The starting design is an antibody Fv that sits over a positively charged loop of its target, a peptidase propeptide and YPEB domain-containing protein from Thorsellia. Every structure and outcome described here is predicted, and none is measured.

Target sequence, possibly one domain of the protein: MKTQFFPMLLVASLSILLPNTEVFAKKSEQEMVRDAVRRGEILPLKQILELVNAEFDGDIIEIELDEDDDEWVYEIKVLTPQNRILEIEIDARKGRILDVDHK

Starting heavy chain (HC) and light chain (LC) variable domains: VH: QVQLQESGPGLVKPSETLSLTCSISGVSVSSYTWSWIRQSPGKGLEWIGYIDRSGYTIYNPSLKSRLTISVDTSKNQFSLKITSVTAADTAVYYCASEDEETDYAFDYWGQGTPVTVSS VL: EIVLTQSPATLSVSPGGRASLSCRASQSVLNFLSWYQQKPGQAPRLVIYGASNRATDISPRFSGSRSGTDFNLTISRMQSGDFAVYFCQQNLGLTYTFGQGTKLEIK

A model of the two together, with the target as the first chain:
């Protein structure tokens, strides 16, 4: 069965005419992060990097900030002098280590 | 009810290792984060370090090179070792619990155990 | 290192009076500041956490507040059990520090 979208296509042409409006209505992830830092809800990246460098030996090779249900978590990878990767999760609000994975 | 009790020798000679144990009752030692804190007339209260539920340790940077905190789950205890002690390590030593409900403030404390470093 | 400076070192208050204890952080600790009460021969006891939240079983006569890096503990209608040494403590990030204490004594 080919569901002909022709009736909805007349209404759907009106729907297609609106896609750009939704893109402009949403905040970028970078804007949300900057706003959270300005409000003091999360620590600035520089401060998180200082915590990691003080606690762990090696080079930071990856940094991600993940937001889930208004909780921000920094996910950081450190290349150790032994050429291994540590995967570290840090609570962005308080700067507490949540997890350290040695692989 | 969570209860903590410190134990260990009250007198330690300079350059030797201070070893303390905190016995936990009412909960598993694997359930919370646990800290060591000490108190001396010269420096007041000083946080030493903690061990979290996964066994990860964070130490006070001023003491880090001399510290070990560890857990013994079979005895429901965690412990503190400080190597190469001096008179500056003379203090009353406390163990304490931390939990996320109080943003990791020190909720429950042991009664404290005095340690003197002297010849 | 974040330094916590408490003032005054000693505060004398009459029973039934009101006490205000100050703790100033050398840099921002956000709301990650706690207050502890210590009576002679006893371990410290948590009074306030998160700058203003009372710990379990703490009387509403105790309140905490923050203005920037300045923190206050206020005790109204002072009772005999409130005369003790009070310490502030910060736990922002990975490492923790304490203030030097304020002795609250009977006038």
């Amino acid at each position: 069965m080919k569901t002909q979208f022709f009736p909805m296509l007349l209404v759907a042409s009106l729907s297609i005419l609106l896609p750009n409006t939704e893109v402009f209505a949403k905040k970028s992830e970078q804007e949300m992060v900057r706003d959270a830092v300005r409000r003091g809800e999360i620590l600035p990246l520089k401060q998180i990097l200082e915590l990691v460098n003080a606690e762990f030996d090696g080079d930071i090779i990856e940094i991600e900030l993940d937001e889930d249900d208004d909780e921000w978590v920094y996910e950081i990878k450190v290349l150790t002098p032994q050429n291994r990767i540590l995967e570290i999760e840090i609570d962005a609000r308080k700067g507490r280590i949540l997890d350290v994975d040695h692989k | 009810q969570v209860q903590l009790q410190e134990s260990g020798p009250g007198l330690v000679k300079p350059s030797e290792t201070l070893s303390l144990t905190c016995s936990i009752s009412g909960v598993s030692v694997s359930s919370y984060t646990w800290s060591w804190i000490r108190q001396s007339p010269g420096k007041g209260l000083e946080w030493i370090g903690y061990i979290d539920r996964s066994g990860y340790t964070i130490y006070n940077p001023s003491l880090k090179s001399r510290l070990t905190i560890s857990v013994d789950t079979s005895k429901n205890q965690f412990s503190l070792k400080i190597t190469s002690v001096t008179a500056a390590d003379t203090a009353v030593y406390y163990c304490a619990s931390e939990d996320e409900e109080t943003d990791y403030a020190f909720d429950y404390w042991g009664q404290g155990t005095p340690v003197t470093v002297s010849s | 290192e974040i330094v916590l400076t408490q003032s005054p070192a000693t505060l004398s208050v009459s029973p039934g009076g009101r006490a205000s204890l100050s703790c100033r952080a050398s840099q921002s600790v956000l709301n990650f500041l706690s207050w502890y009460q210590q009576k002679p021969g006893q371990a410290p006891r948590l009074v306030i956490y998160g700058a203003s939240n009372r710990a379990t079983d703490i009387s509403p006569r105790f309140s905490g507040s923050r203005s920037g890096t300045d923190f206050n503990l206020t005790i109204s209608r002072m009772q005999s059990g409130d005369f003790a040494v009070y310490f502030c403590q910060q736990n922002l990030g990975l490492t923790y520090t304490f203030g030097q204490g304020t002795k609250l004594e009977i006038k």

Numbering runs sequentially along each chain and follows no antibody scheme. Target Arg96 forms a salt bridge with HC Glu98, hydrogen bonds to HC Thr33 and LC Tyr96, and rests against HC Tyr50 and Tyr104. Target Arg93 pairs with HC Asp103, while target Lys94 lies against LC Phe32 and bonds to the CDR-L3 backbone. Beside this loop, CDR-H2 reaches Glu55 on a target helix and a hydrophobic patch of target Phe56, Ile97 and Val100. Each trial modifies the parent sequence, meaning the best design so far.

Trial 1 makes the replacement LC L92I in CDR-L3, and the modelled interface improves. Leucine rests against target Leu43 and Lys94, whereas isoleucine only grazes them, so the contacts do not explain the gain. Ile92 enters the parent sequence.

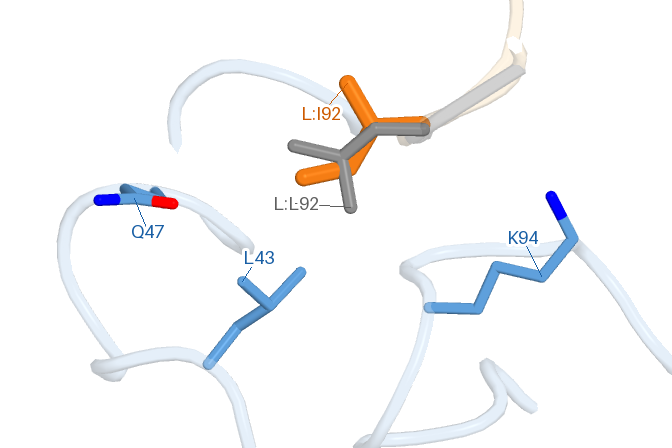
LC L92I is shown with the old side chain in gray, the new one in orange, and target Leu43, Gln47 and Lys94 in blue. The close-ups each come from a single predicted structure, whose polar contacts are dashed; the text goes by what most predictions agree on, which may be fewer bonds.

Trial 2 introduces HC D103Y in CDR-H3, and predicted affinity decreases sharply. The salt bridge from aspartate to target Arg93 disappears, and tyrosine offers only a glancing contact with target Lys94. A neutral ring appears to be a poor substitute for a negative charge beside this basic loop. Asp103 stays.

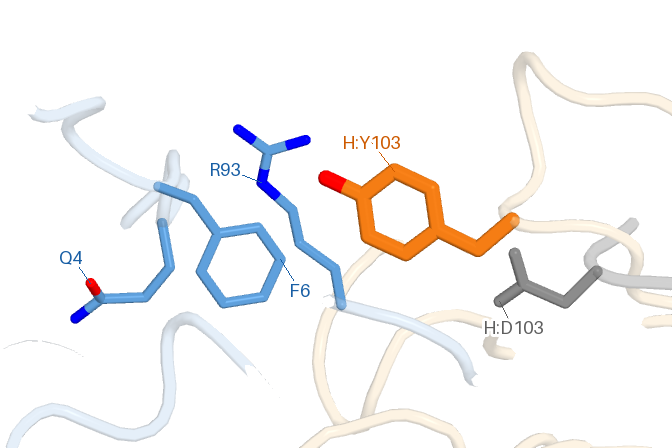
HC D103Y is shown with target Gln4, Phe6 and Arg93.

In trial 3, HC Y104W leaves predicted binding about the same. Either ring at this CDR-H3 position lies against target Lys94 and Arg96, and the variant adds a hydrogen bond from LC Tyr96 to target Lys94. Tyrosine probably already supplies the flat surface these long side chains can use, and it is retained.

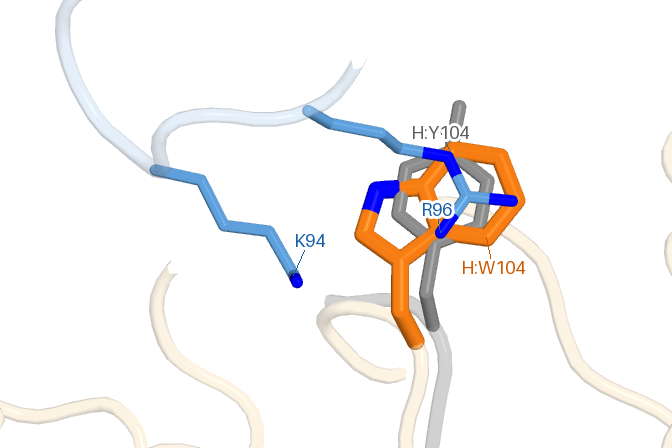
HC Y104W appears beside target Lys94 and Arg96.

Trial 4, HC T33S in CDR-H1, is computed to be neutral. Serine keeps the hydroxyl and the hydrogen bond to target Arg96, suggesting that threonine's methyl group matters little. A salt bridge also appears between HC Asp52 and that arginine, without net benefit. The parent sequence is unchanged.

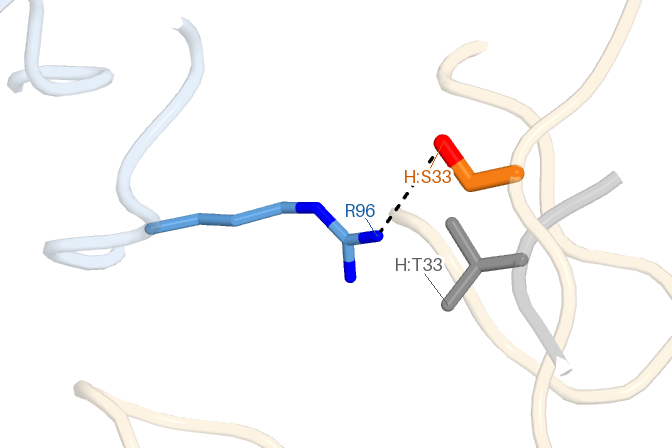
HC T33S is drawn with target Arg96.

With LC L30N in trial 5, the design is predicted to bind better. This CDR-L1 leucine only brushes target Gly40, Leu43 and Arg93, while asparagine hydrogen bonds to the backbone of Gly40. The gain plausibly comes from exchanging an underused hydrophobic group for an amide with a polar partner. Asn30 is carried forward.

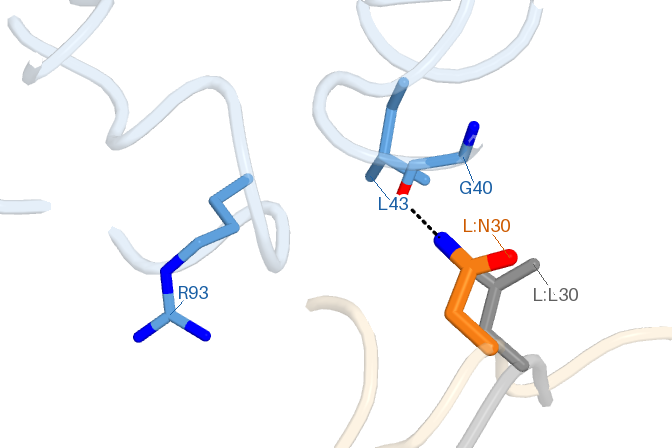
LC L30N is shown with target Gly40, Leu43 and Arg93.

Trial 6 places LC F32L in CDR-L1, and the modelled interface deteriorates. Phenylalanine spans target Arg93 and Lys94, but leucine reaches only the lysine, and the backbone hydrogen bond from LC Asn91 to that lysine is lost. Hydrophobicity alone seems unable to replace the broad aromatic face, so Phe32 remains.

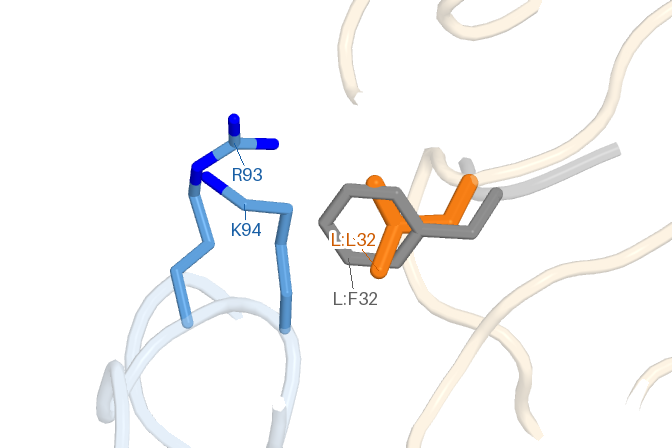
LC F32L appears with target Arg93 and Lys94.

Trial 7 tests HC T33A, and predicted affinity is essentially unchanged. Alanine gives up the hydrogen bond to target Arg96 and hardly reaches it. Taken with the serine result, this suggests that the bond is dispensable, perhaps because the arginine has other partners. The parent sequence keeps Thr33.

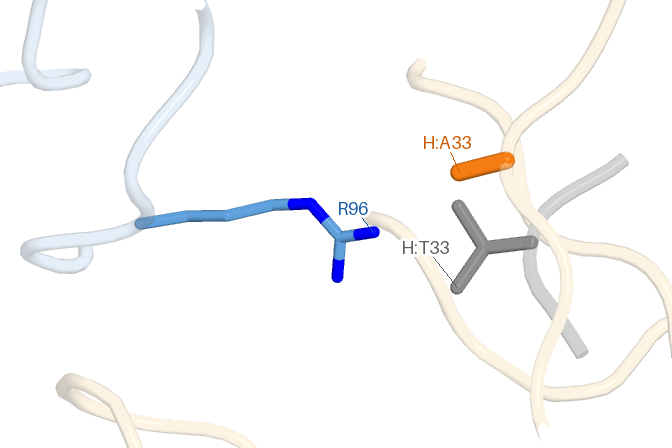
HC T33A is shown next to target Arg96.

In trial 8, LC F32T is computed to be unfavorable. Threonine keeps contact with target Lys94 but loses target Arg93. Elsewhere, HC Asp103 gains a salt bridge to that lysine, LC Asn31 hydrogen bonds to the arginine, and LC Asn30 bonds to its backbone. These additions apparently cannot make up for the missing ring, and the replacement is dropped.

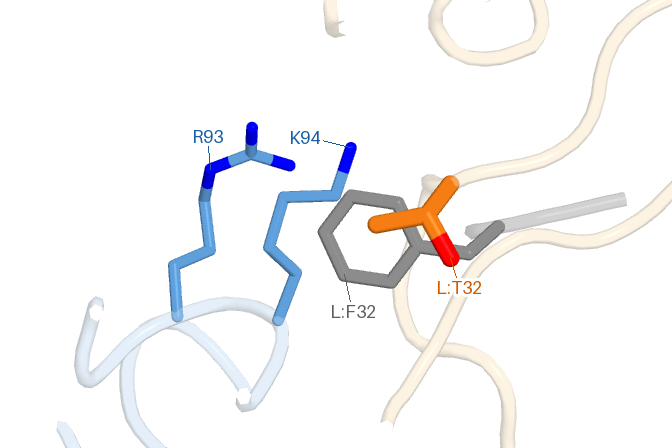
LC F32T is drawn beside target Arg93 and Lys94.

Trial 9, HC I58E in CDR-H2, makes the design less likely to bind, by the model. Isoleucine leans on target Glu55, whereas glutamate brings its own negative charge close to that acid, making repulsion the likely cause. HC Tyr56 also loses contact with target Phe56, and HC Thr33 its bond to target Arg96. Ile58 is kept.

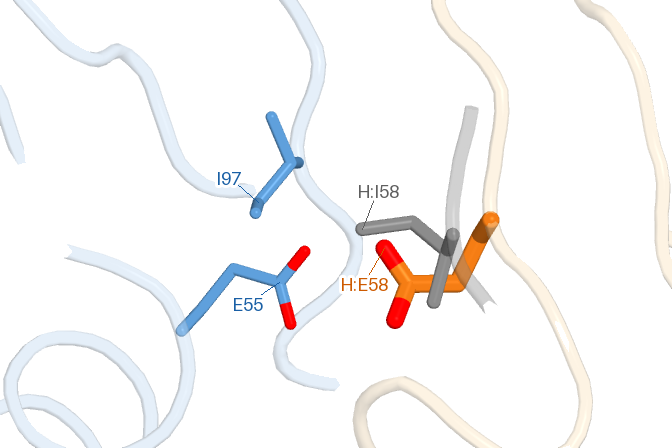
HC I58E is shown with target Glu55 and Ile97.

Trial 10 introduces HC Y50W in CDR-H2, and predicted affinity decreases. Both rings lie against target Arg96, so the contacts give no clear reason. The larger indole may fit less comfortably among the residues surrounding that arginine. Tyr50 stays.

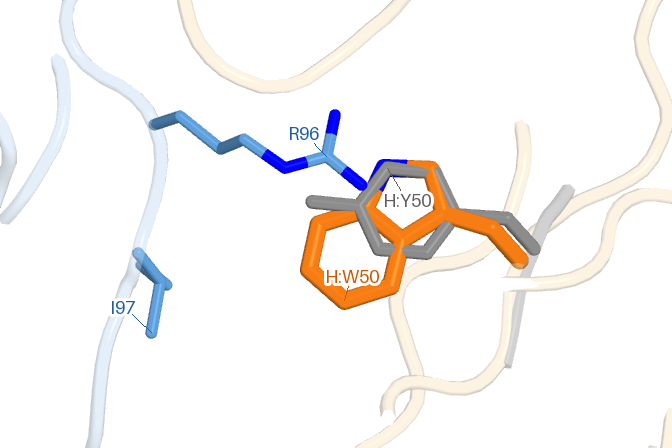
HC Y50W appears alongside target Arg96 and Ile97.

The LC F32N variant of trial 11 is predicted to bind worse. In place of ring packing, asparagine hydrogen bonds to target Lys94 and the backbone of target Arg93. HC Asp103 adds a salt bridge and a backbone hydrogen bond to the lysine, and LC Asn30 settles against target Gly40. As with threonine, extra polar contacts seem to be worth less than an aromatic face over these cationic side chains. Phe32 is retained.

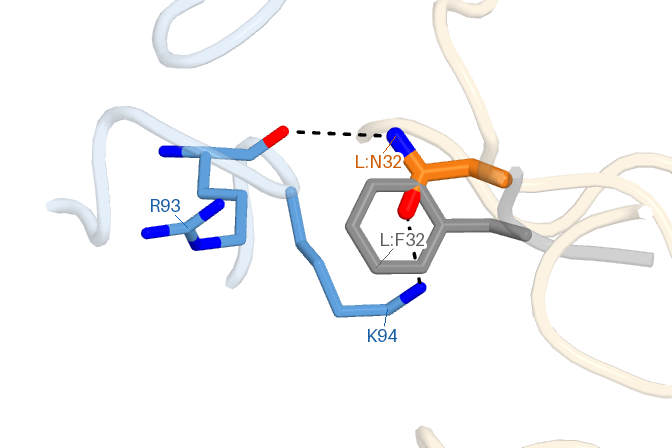
LC F32N is shown with target Arg93 and Lys94.

Trial 12 combines HC S54K with LC I92L, and predicted affinity increases. Serine in CDR-H2 has no consistent target partner, while lysine reaches Asp99 on a target strand and forms a salt bridge. The restored LC leucine again nestles against target Leu43 and Lys94. The new charge pair is an attractive explanation, since isoleucine was preferred in trial 1, but lysine is not tested alone and the credit cannot be assigned. Both replacements enter the parent sequence.

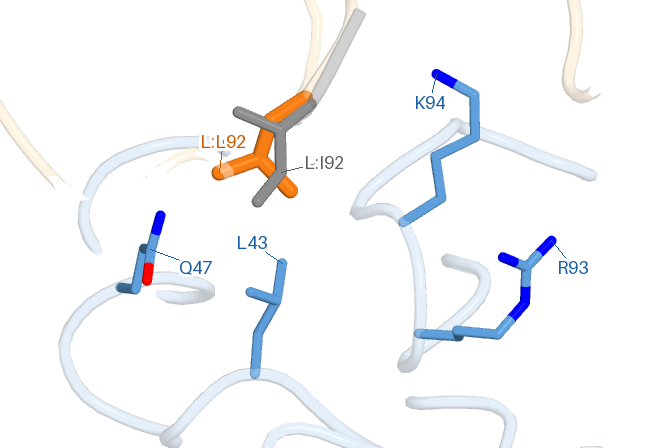
LC I92L is drawn with target Leu43, Gln47, Arg93 and Lys94.

With LC N91S in trial 13, the modelled interface deteriorates. The backbone hydrogen bond to target Lys94 survives, leaving the loss unexplained by the contacts. The asparagine side chain may help to shape CDR-L3, and it is kept.

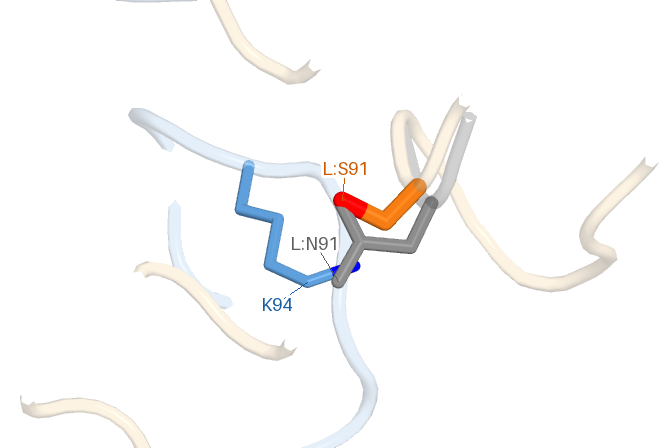
LC N91S appears beside target Lys94.

Trial 14 pairs HC K54R with HC D103Y, a combination computed to be unfavorable. Arginine preserves the salt bridge to target Asp99, but tyrosine again forfeits the one to target Arg93 and scarcely meets target Lys94. LC Asn30 regains its bond to the target Gly40 backbone, which this parent sequence lacks. Trial 2 points to D103Y as the likely liability, while the effect of arginine alone is unknown. Neither is adopted.

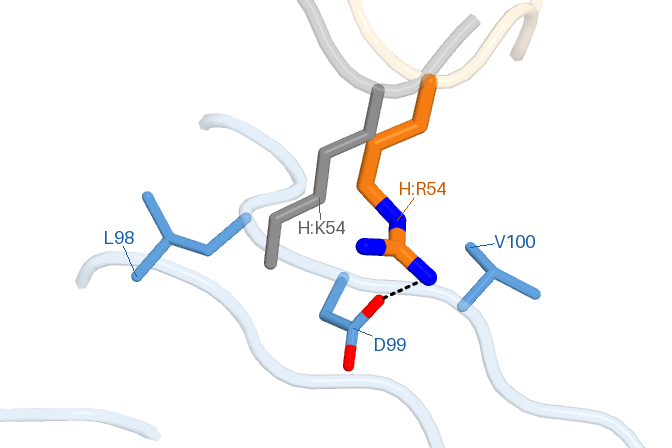
HC K54R is shown with target Leu98, Asp99 and Val100.

In trial 15, LC G93R leaves the design far less likely to bind, by the model. This CDR-L3 glycine shares a main-chain hydrogen bond with target Lys94. The variant cannot be placed reliably on the target, so its contacts are unknown. The close backbone approach probably leaves little room for a large side chain, especially a positive one beside a basic loop. Gly93 remains.

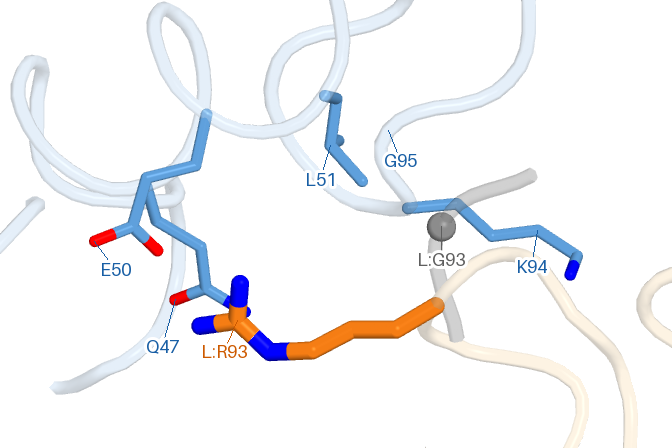
LC G93R is laid onto the pose of the parent sequence, with target Gln47, Glu50, Leu51, Lys94 and Gly95.

Trial 16 makes the CDR-H2 replacement HC Y56R, and the design is predicted to bind worse. Tyrosine hydrogen bonds to target Glu55 and covers target Phe56, Ile97 and Val100. Arginine retains only the Ile97 and Val100 contacts and forms no salt bridge with the glutamate. This mixed surface seems better served by a ring bearing a hydroxyl, and Tyr56 stays.

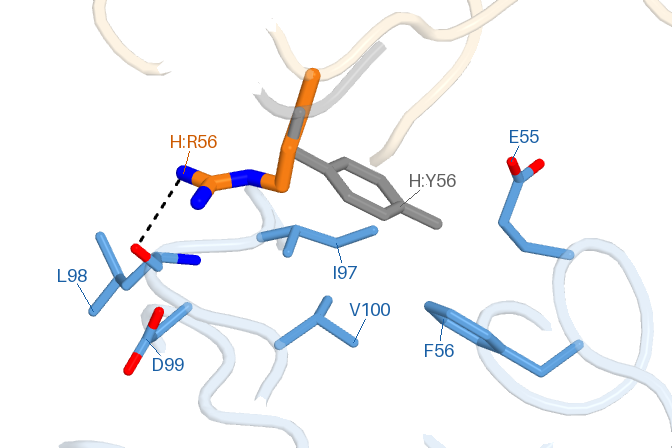
HC Y56R is drawn with target residues including Glu55, Phe56, Ile97 and Val100.

Trial 17 combines LC F32Y with LC Y96W, and the modelled interface deteriorates greatly. Tyrosine at LC position 32 still covers target Arg93 and Lys94, while tryptophan in CDR-L3 lies against target Arg96 without the former hydrogen bond. HC Asp103 loses its salt bridge to target Arg93, although HC Lys54 gains packing with target Asp99 and LC Asn91 adds a hydrogen bond to target Lys94. The lost polar contacts may explain the decline, but neither replacement is isolated. Both are discarded.

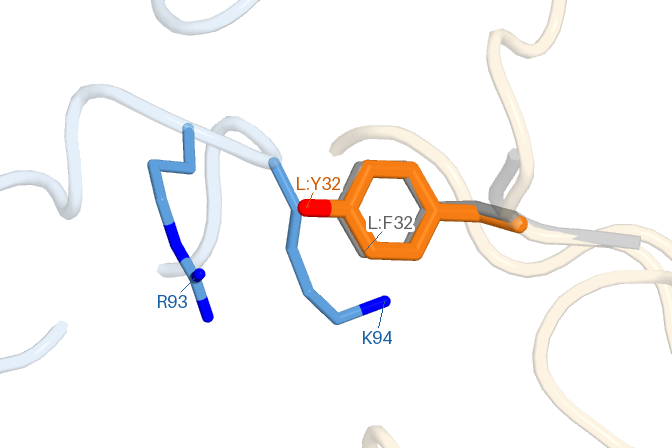
LC F32Y is shown beside target Arg93 and Lys94.

The best design overall is that of trial 12: VH: QVQLQESGPGLVKPSETLSLTCSISGVSVSSYTWSWIRQSPGKGLEWIGYIDRKGYTIYNPSLKSRLTISVDTSKNQFSLKITSVTAADTAVYYCASEDEETDYAFDYWGQGTPVTVSS VL: EIVLTQSPATLSVSPGGRASLSCRASQSVNNFLSWYQQKPGQAPRLVIYGASNRATDISPRFSGSRSGTDFNLTISRMQSGDFAVYFCQQNLGLTYTFGQGTKLEIK

It differs from the start by HC S54K and LC L30N, with LC position 92 back at leucine. It is predicted to bind far better than the starting design, though confidence in its modelled interface is only moderate. The LC Asn30 bond to target Gly40 is absent from this model, so that explanation remains tentative. HC Glu100 also lies near target Glu71, a possible repulsion that no trial examines.

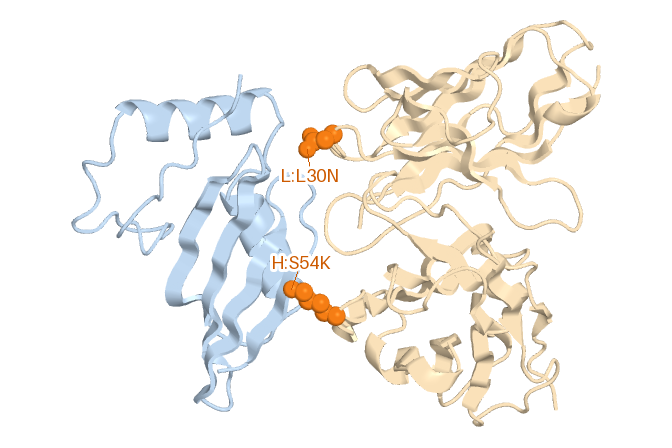
The whole final complex shows the target in pale blue, the binder in pale orange, and the side chains from HC S54K and LC L30N as orange spheres.

The predictions favor a binder that meets the target's Arg93, Lys94 and Arg96 with acids and aromatic rings. HC Asp103 and Glu98 supply the charges, while LC Phe32, HC Tyr50 and either tyrosine or tryptophan at HC position 104 supply the flat surfaces. In CDR-L3, they favor keeping LC Asn91 and Gly93 against target Lys94 and, less certainly, LC Tyr96 for its bond to target Arg96. Around target Glu55 and the neighboring hydrophobic patch, they prefer HC Tyr56 and the uncharged HC Ile58. At the margins, the best model has asparagine at LC position 30 and a positive HC residue 54 facing target Asp99, while HC position 33 tolerates other small side chains. The changes to avoid, by these predictions, are removing the ring at LC 32, trading the acid at HC 103 for a ring, placing an acid beside target Glu55, and adding bulk at LC 93 or HC 50.